Interviewer: Two sequences set the scene, both numbered sequentially along the chain shown. What are we looking at?

Target, UPF0235 protein SMC1_03020: MRISVRVIPGSSRSDVEPGDPWRVHVHARPAEGKANEELLQILSRHFGVARSAVRILRGHASRSKTVEIGLEDTAMAEDTR
Starting binder, a nanobody: DVQLVESGGGLVHPGGSLRLSCAASGRTFGVFLMGWFRQAPGKDREFVAAILIEGGSTYYADSVQGRFTISRDNDKNSVYLQMNSLKPEDTAVYYCAARARPPNLPGGLGKLYWGRGTQVTVSS

Modelled complex:
């Protein structure tokens, strides 16, 4: 599944507003350089998937991103055993 | 746990419509996401559509956007897939899926449950 995301940095709260685009509020400020990882952790918790199932496809350096979410992902690496 | 039962599959001509249903039963109070996947012979299972139980937001694969509509009925713990303008490439086994969290792990990894599947065949 792919979604368009608008990252809202420097927020006092972590929040997810589904839509087109999704609006995702992150605590990281623009100068901190950690907004991408915080975004992916927020989305993995929201969908209840492993962190590895969520990745940025486009817009790594932009507030507007395309993100892929593997909704079929059931577990971490142990499934490969 | 959660049991999922699909219905509504069948044979239909190209351009036709079908409505799939999926009923969830068992310990359903932790279900936060429901959706549909499909698997054609010789291909990997692919995402079709999903709906968030909280808020009702919907998501579609590019290949079905504008033709399929996912919806739900909270009173019956059911989701539906309205499939319009069906094409031969939509032929597959359609699986209902649900993702649920235990009450003691909010925001954690959700457990994924699958139905048995229902066959959809689009052929002239």
């Amino acid at each position: 599944m792919r979604i368009s995301v608008r990252v809202i940095p420097g927020s006092s709260r972590s929040d997810v507003e589904p839509g087109d685009p999704w609006r995702v509020h992150v605590h990281a400020r623009p100068a901190e350089g950690k907004a991408n990882e915080e975004l992916l952790q927020i989305l993995s918790r929201h969908f209840g998937v492993a962190r590895s199932a969520v990745r940025i496809l486009r817009g790594h350096a932009s507030r507007s991103k395309t993100v892929e979410i593997g909704l079929e992902d059931t577990a971490m690496a142990e499934d490969t055993r | 746990d959660v049991q999922l039962v699909e219905s509504g599959g069948g044979l239909v001509h190209p351009g036709g419509s079908l409505r799939l249903s999926c009923a969830a039963s068992g310990r359903t109070f932790g279900v936060f996401l429901m959706g549909w996947f499909r698997q054609a012979p010789g291909k990997d299972r692919e995402f079709v559509a999903a709906i968030l139980i909280e808020g009702g937001s919907t998501y579609y694969a590019d290949s079905v956007q504008g033709r399929f509509t996912i919806s739900r009925d909270n009173d019956k713990n059911s989701v539906y897939l309205q499939m319009n303008s069906l094409k031969p490439e939509d032929t597959a086994v359609y699986y209902c899926a649900a993702r649920a969290r235990p009450p003691n792990l909010p925001g954690g990894l959700g457990k994924l449950y699958w139905g048995r599947g229902t066959q959809v065949t689009v052929s002239s």

Designer: A small bacterial protein and a single-domain antibody that should grip it through three variable loops, CDR1, CDR2 and CDR3, with some help from the framework. How the starting design sits is an open question, because the modelling doesn't settle on one reliable placement, so no starting contact can be trusted. Structures and gains or losses in binding alike come from a computer model's judgement of the interface; nothing here is measured at the bench.

Interviewer: The first round pairs two edits, Y59H/G110D. What do they change, and how do they fare?

Designer: Predicted binding is weaker, so the parent sequence stays as it is. Y59H, in CDR2, swaps a large phenol ring for a smaller, more polar one. G110D, in CDR3, puts a negative charge where there was no side chain. Neither version has a dependable placement, so the contacts can't explain the drop or divide it between the two.

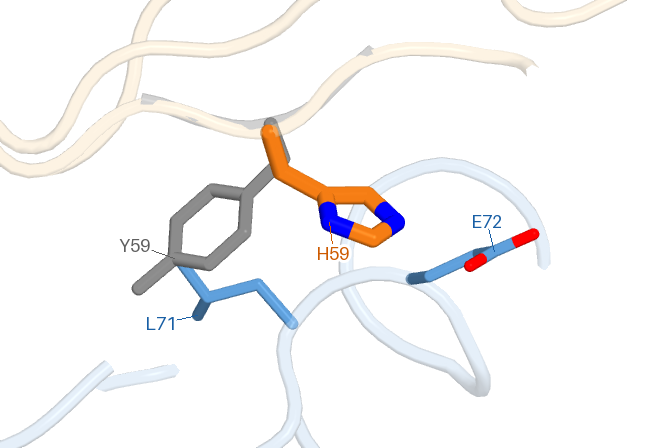
Close-up of Y59H near the target's Leu71 and Glu72, with the old side chain in gray, the new one in orange and the target in blue. Each close-up shows one of several predicted models, with close polar atoms joined by dashes; some don't hold up in repeat predictions, and the text doesn't count them.

Interviewer: Next is S57I/R99Y, one edit in CDR2 and one at the start of CDR3. What happens?

Designer: This pair is predicted to strengthen binding, and both edits are carried forward. The model now commits to a placement. Ile57 rests against the target's Gly19 and Asp20, while Tyr99 packs against Phe47 and Leu71 and hydrogen-bonds to the backbone of Leu71. A plausible reason is that greasy and aromatic side chains suit these surfaces better than a small polar serine and a charged arginine. The pair doesn't show which edit matters more.

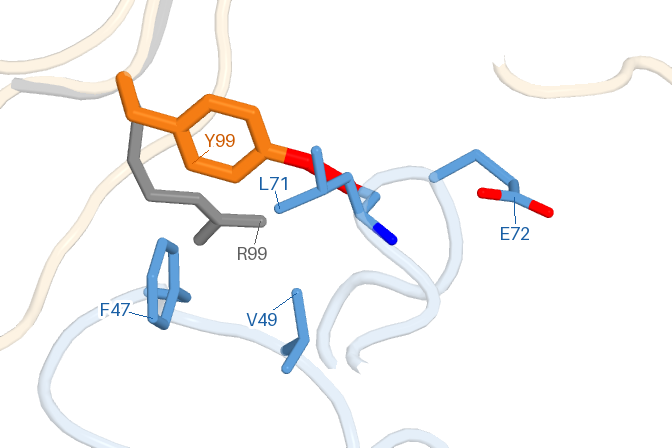
Close-up of R99Y beside the target's Phe47, Val49, Leu71 and Glu72.

Interviewer: L33Y/Y99F puts a larger ring in CDR1 and takes the hydroxyl off Tyr99. What does the model say?

Designer: The double edit is expected to be a much weaker binder, and it is dropped. In the parent sequence, Leu33 packs on the target's Met1, and Tyr99 holds Phe47 and Leu71. Neither new side chain has a reliable contact. Phenylalanine can't make tyrosine's side-chain hydrogen bond to Leu71, which may contribute, but L33Y could be just as much to blame.

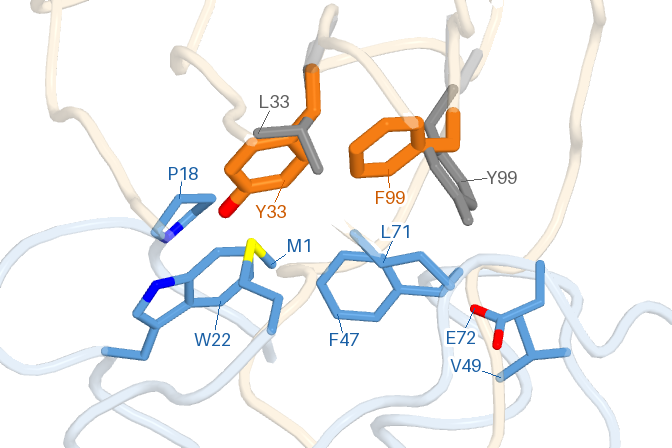
Close-up of L33Y/Y99F near target residues including Met1, Trp22, Phe47 and Leu71.

Interviewer: Now L33P/L52I. Leu33 is in CDR1 and Leu52 in CDR2, so what do they do beforehand, and what follows?

Designer: Together they are predicted to destabilize the complex badly, and the parent sequence stands. Before the change, Leu33 covers the target's Met1, and Leu52 lies against Pro18 and Trp22. Afterwards neither position has a trustworthy contact. Proline restricts the backbone, so it may disturb CDR1, whereas L52I is a mild change of shape. That makes proline a natural suspect, but the round can't prove it.

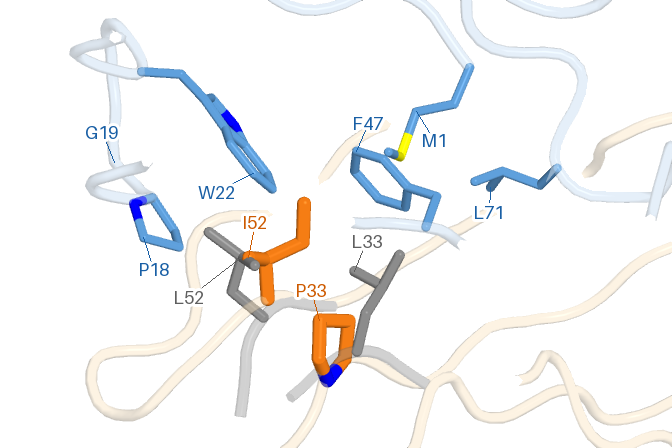
Close-up of L33P/L52I near target residues including Met1, Pro18, Trp22 and Leu71.

Interviewer: Y59F comes alone, and all it removes is a hydroxyl. Does that matter?

Designer: It does: predicted binding is weaker, and Tyr59 stays. In the parent sequence, this CDR2 tyrosine packs on the target's Met1 and Ile3 and hydrogen-bonds with Trp22. Phenylalanine keeps the ring but can't make that hydrogen bond, which probably accounts for some of the loss. The modelled placement also stops being dependable, so the remaining contacts can't be compared.

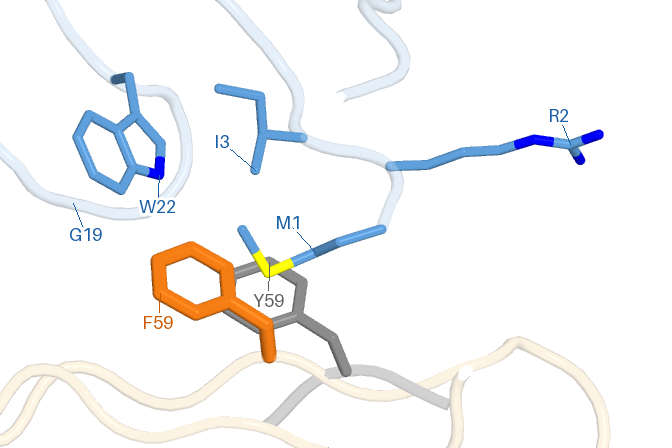
Close-up of Y59F beside the target's Met1, Ile3 and Trp22.

Interviewer: V31I/A100R enlarges a CDR1 side chain and adds a positive charge in CDR3. Do they reach the target?

Designer: Hardly, yet the pair is predicted to stabilize the complex by a wide margin, and both edits are carried forward. Ile31 has no lasting contact, and Arg100 only grazes the target's His46. The gains lie elsewhere: Phe32 now packs on Trp22, Leu52 on Gly19 and Pro102 on His46, while Arg101 lets go of His46. The edits may help the loops settle, but the contacts don't show how, or which edit does it.

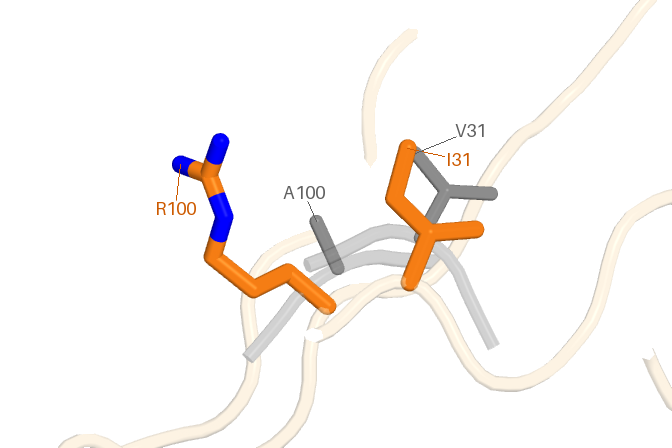
Close-up of V31I/A100R, with no target residue near enough to be drawn.

Interviewer: F32M replaces a CDR1 ring with a flexible, greasy chain. Is that a fair substitute?

Designer: Not by these predictions. The edit is expected to make a much weaker binder, and Phe32 is kept. Phe32 packs on the target's Trp22, His46 and Phe47. Met32 keeps the first two and adds Pro18, but loses Phe47. Tyr59 and Tyr99 pick up new hydrogen bonds, and the binder's Asp62 forms a salt bridge with the target's Arg2, yet Leu33 and the binder's own Phe47 both come away from Leu71. A flat ring probably suits this aromatic patch better than a flexible chain.

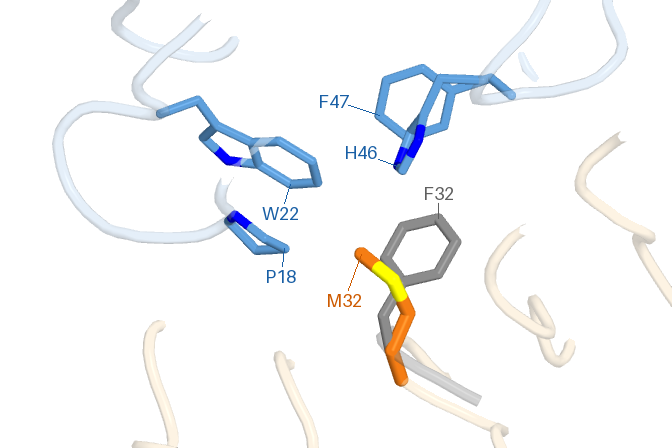
Close-up of F32M beside the target's Pro18, Trp22, His46 and Phe47.

Interviewer: What about I57L/R100V? One edit reshapes a greasy CDR2 side chain, and the other trades the CDR3 arginine for valine.

Designer: Predicted binding is weaker, and neither edit is kept. Ile57 touches both Gly19 and Asp20 on the target, but Leu57 keeps only Asp20. Val100 loses Arg100's faint touch on His46. Leu52 also leaves Gly19, and Tyr99 leaves Phe47. Isoleucine's branched shape may fit the Gly19 surface better, though the valine could equally be the cause.

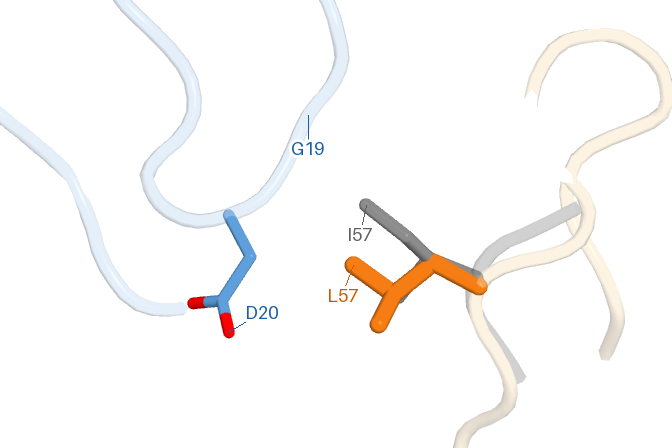
Close-up of I57L beside the target's Gly19 and Asp20.

Interviewer: Y59K/G110Y puts a positive charge in CDR2 and a bulky ring on a CDR3 glycine. How does that go?

Designer: It is predicted to weaken binding severely, so the parent sequence is unchanged. Tyr59 gives up its packing on the target's Met1 and Ile3 and its bond with Trp22. Gly110 had paired backbone to backbone with Arg45. No reliable contact replaces either one. A charged lysine is likely a poor match for a greasy patch, and a large side chain at 110 may crowd the backbone pairing, but the two effects can't be separated.

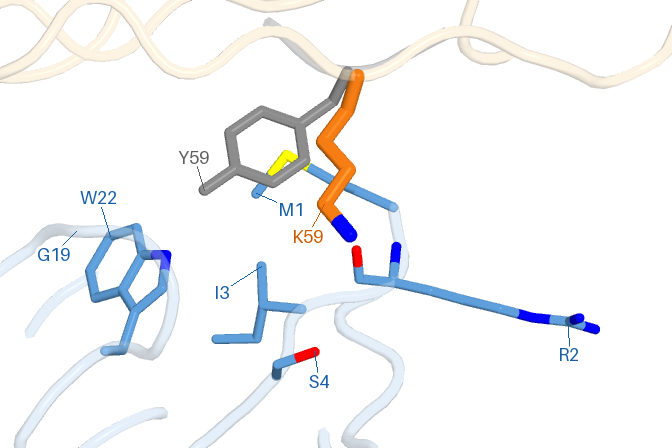
Close-up of Y59K near target residues including Met1, Ile3 and Trp22.

Interviewer: F32Y/Y59N adds a hydroxyl in CDR1 and shrinks the CDR2 tyrosine to a small polar side chain. What's the result?

Designer: The complex is predicted to be far less stable, and both edits are dropped. Tyr32 gains a hydrogen bond to the target's His46 and still packs there and on Phe47, but it loses Trp22. Asn59 keeps Met1, loses Ile3, and swaps its bond with Trp22 for one to the backbone of Arg2. The whole placement shifts, and the binder's Phe37 and Phe47 leave Leu71. Asparagine offers less greasy surface than tyrosine, a likely part of the cost, though F32Y may share the blame.

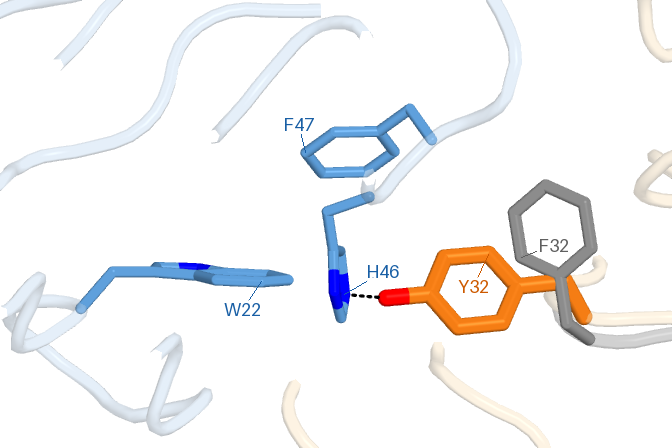
Close-up of F32Y beside the target's Trp22, His46 and Phe47.

Interviewer: L33I/Y59W is gentler on paper, with one greasy residue for another and one aromatic for another. Does it hold up?

Designer: No, it is expected to be a much weaker binder, and the parent sequence remains. Leu33 packs on the target's Met1 and Leu71, and Tyr59 on Met1 and Ile3 with its bond to Trp22. None of this survives with any confidence. Tryptophan is bulkier than tyrosine and may not fit the same space, but L33I changes a neighboring contact, so the fault can't be assigned.

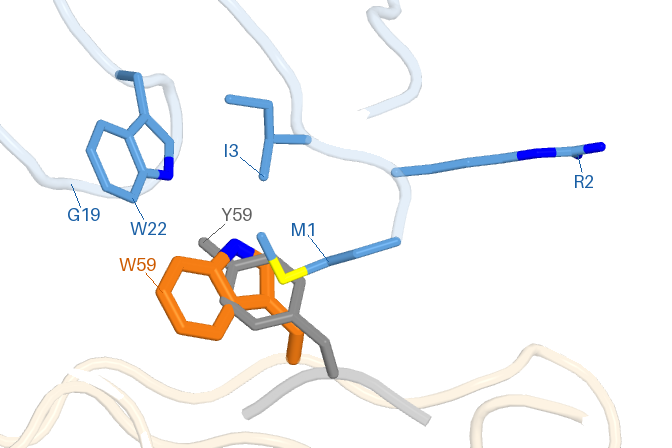
Close-up of Y59W beside the target's Met1, Ile3 and Trp22.

Interviewer: Y99W tests a bigger ring in CDR3, on its own. What changes?

Designer: Predicted binding is much weaker, and Tyr99 stays. The tyrosine packs on the target's Phe47 and Leu71 and bonds to the backbone of Leu71. Trp99 instead packs on His46 and bonds to its backbone, in a different overall placement. Tryptophan's extra size probably keeps it from sitting where tyrosine does.

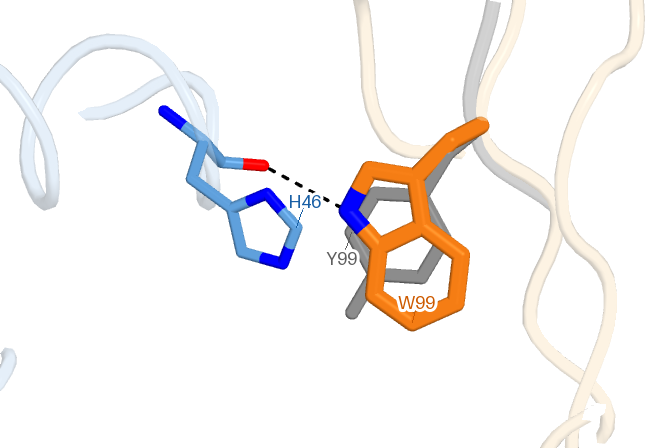
Close-up of Y99W beside the target's His46.

Interviewer: And Y59T, also alone? Threonine has a hydroxyl but no ring.

Designer: That edit is predicted to destabilize the complex strongly, and it goes no further. The hydroxyl by itself doesn't rescue the position: the packing on the target's Met1 and Ile3 and the bond with Trp22 are no longer reliably seen. Threonine is likely too small to cover what the tyrosine covers.

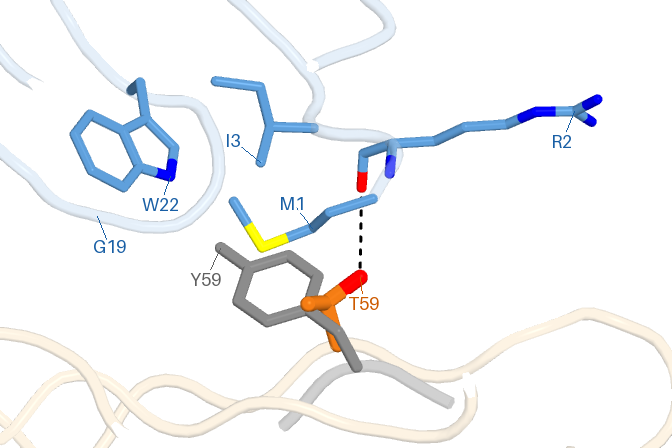
Close-up of Y59T beside the target's Met1, Ile3 and Trp22.

Interviewer: G107R gives a CDR3 glycine a long, positively charged side chain. What does it meet?

Designer: Very little, and it is predicted to weaken binding greatly, so Gly107 is retained. Both glycine and arginine make only slight contact with the target's Arg45. Around them, though, the placement shifts: Phe32 leaves Trp22, Pro102 leaves His46, and Gly110 loses its backbone pairing with Arg45. Bringing one positive charge up to another is a likely reason.

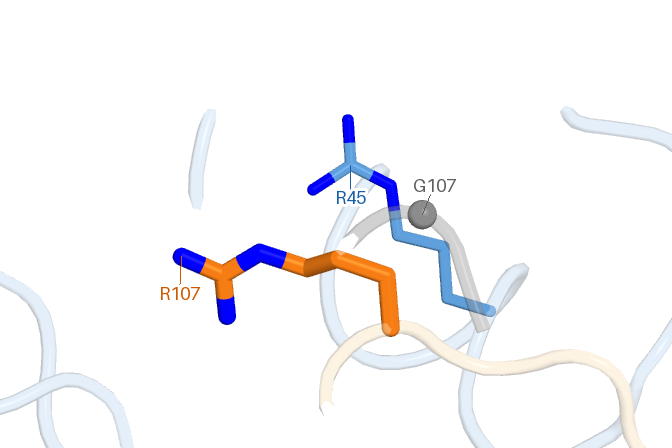
Close-up of G107R beside the target's Arg45.

Interviewer: Y99L keeps position 99 greasy but takes away the ring and its hydroxyl. Is greasiness enough?

Designer: Apparently not: it is expected to be a weaker binder, and the parent sequence holds. Leu99 still packs on the target's Phe47, but loses Leu71 and the hydrogen bond to its backbone. The placement shifts too, with Phe32 leaving Trp22 and Phe47, and Leu33 leaving Leu71. Leucine can't make that side-chain hydrogen bond, which probably explains part of the loss.

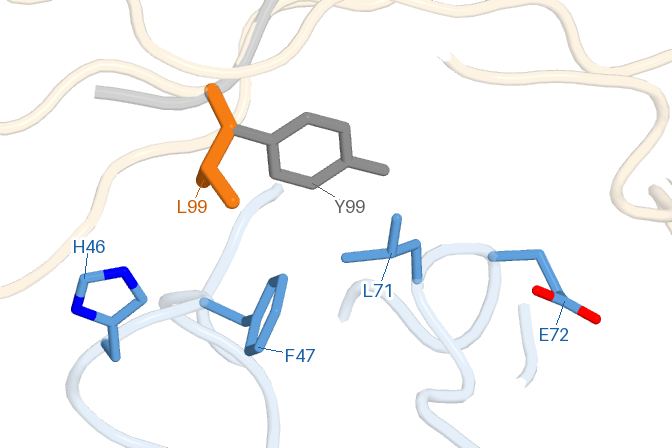
Close-up of Y99L beside the target's His46, Phe47, Leu71 and Glu72.

Interviewer: F32S/P102Q makes two contact points more polar, one in CDR1 and one in CDR3. How does the interface respond?

Designer: Predicted binding falls sharply, and both edits are dropped. Phe32 had covered the target's Trp22, His46 and Phe47, and Pro102 had packed on Arg45 and His46. Neither replacement has a dependable contact. Serine is far too small to replace a phenyl ring, a probable cause, but P102Q may add to the damage.

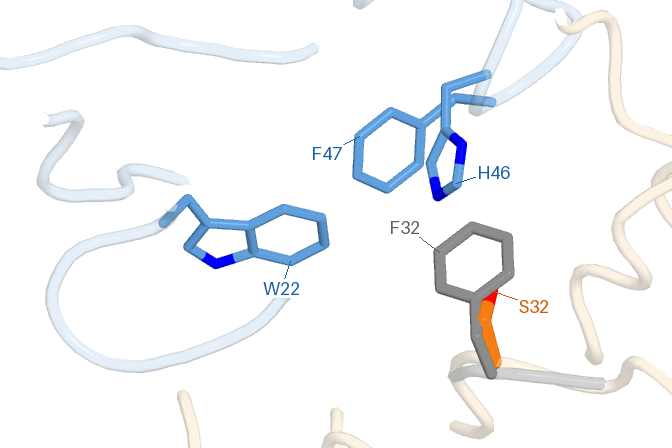
Close-up of F32S beside the target's Trp22, His46 and Phe47.

Interviewer: Y59K/Y99R replaces two tyrosines with positive charges, one in CDR2 and one in CDR3. What then?

Designer: The pair is predicted to destabilize the complex severely, and both tyrosines stay. Tyr59 loses its hold on the target's Met1, Ile3 and Trp22, and Tyr99 its hold on Phe47 and Leu71, with nothing reliable in return. Long charged chains probably pay a price for lying against greasy surface, though the two losses can't be weighed separately.

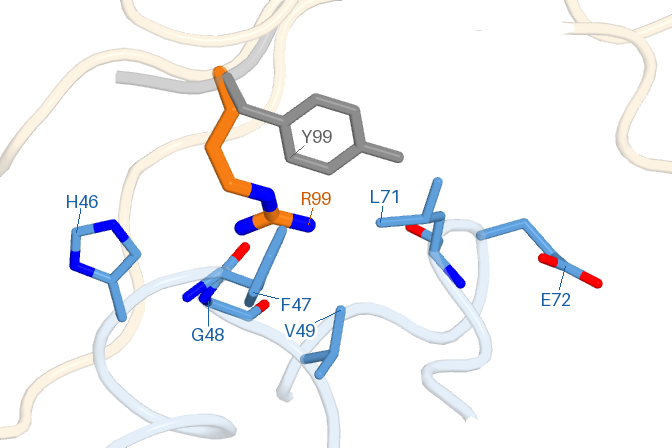
Close-up of Y99R near target residues including His46, Phe47 and Leu71.

Interviewer: L112Q, late in CDR3, turns a greasy side chain into a polar one. What does that do?

Designer: It is predicted to strengthen binding, and the edit is carried forward. Leu112 packs on the target's Thr74. Gln112 instead hydrogen-bonds to the backbone of Gly48 and Leu71. Tyr99 loses its packing on Phe47 but keeps Leu71. The amide side chain can satisfy exposed polar backbone where leucine can't, a likely reason for the gain.

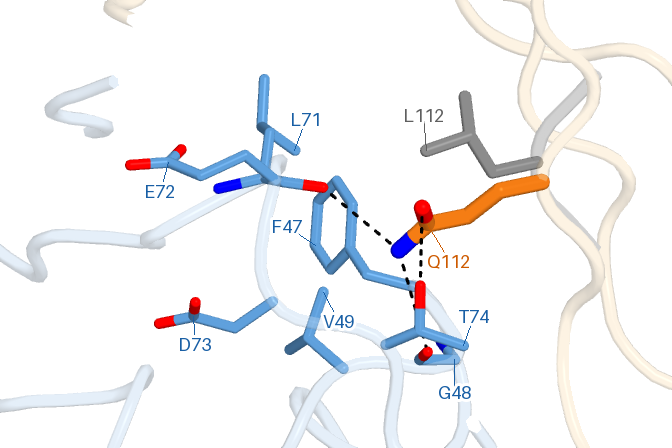
Close-up of L112Q near target residues including Gly48, Leu71 and Thr74.

Interviewer: So which sequence stands as the overall best?

Designer: The one carrying S57I, R99Y, V31I, A100R and L112Q. It is predicted to bind far more strongly than the starting design, and its modelled placement is now a confident one.

Final binder: DVQLVESGGGLVHPGGSLRLSCAASGRTFGIFLMGWFRQAPGKDREFVAAILIEGGITYYADSVQGRFTISRDNDKNSVYLQMNSLKPEDTAVYYCAAYRRPPNLPGGLGKQYWGRGTQVTVSS

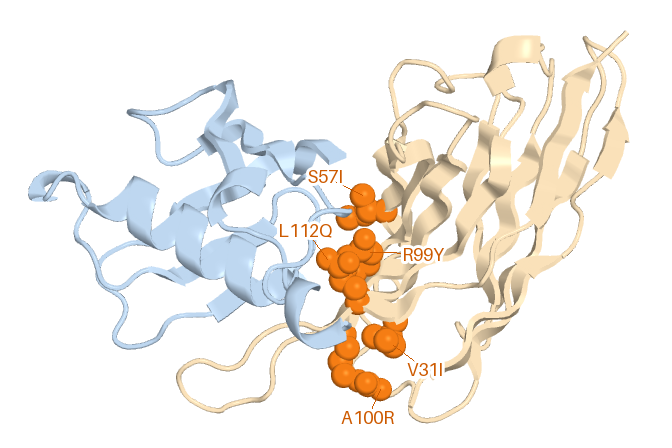
The whole final complex, with the target in pale blue, the binder in pale orange and the side chains that differ from the start as orange spheres.

Interviewer: What does this target want from a binder?

Designer: The predictions favor a mostly greasy, aromatic surface with a few well-placed hydrogen bonds. Tyr59 is the clearest case. It covers the target's Met1 and Ile3 and bonds with Trp22, and neither phenylalanine nor threonine alone replaces it, so ring and hydroxyl both seem to count. Tyr99 is similar at Leu71: leucine and tryptophan each do worse alone. Phe32 belongs against Trp22, His46 and Phe47, where methionine alone falls well short.

Leu33 on Met1 and Leu71, Leu52 on Pro18, Gly19 and Trp22, and Ile57 on Gly19 and Asp20 favor greasy side chains, but their edits always came in pairs, so that advice is softer. The same doubt covers Pro102 on His46, and Ile31 and Arg100, whose benefit the contacts don't explain.

Position 112 favors a polar side chain that can reach the backbone of Gly48 and Leu71. Near Arg45, keep Gly107 small and avoid adding positive charge. Leaving Gly110 bare also looks prudent, since it pairs with Arg45 through its backbone, though it was never tested alone. Above all, avoid putting charged or small polar side chains where the tyrosines and Phe32 sit. Whether any of these designs really binds is still unknown.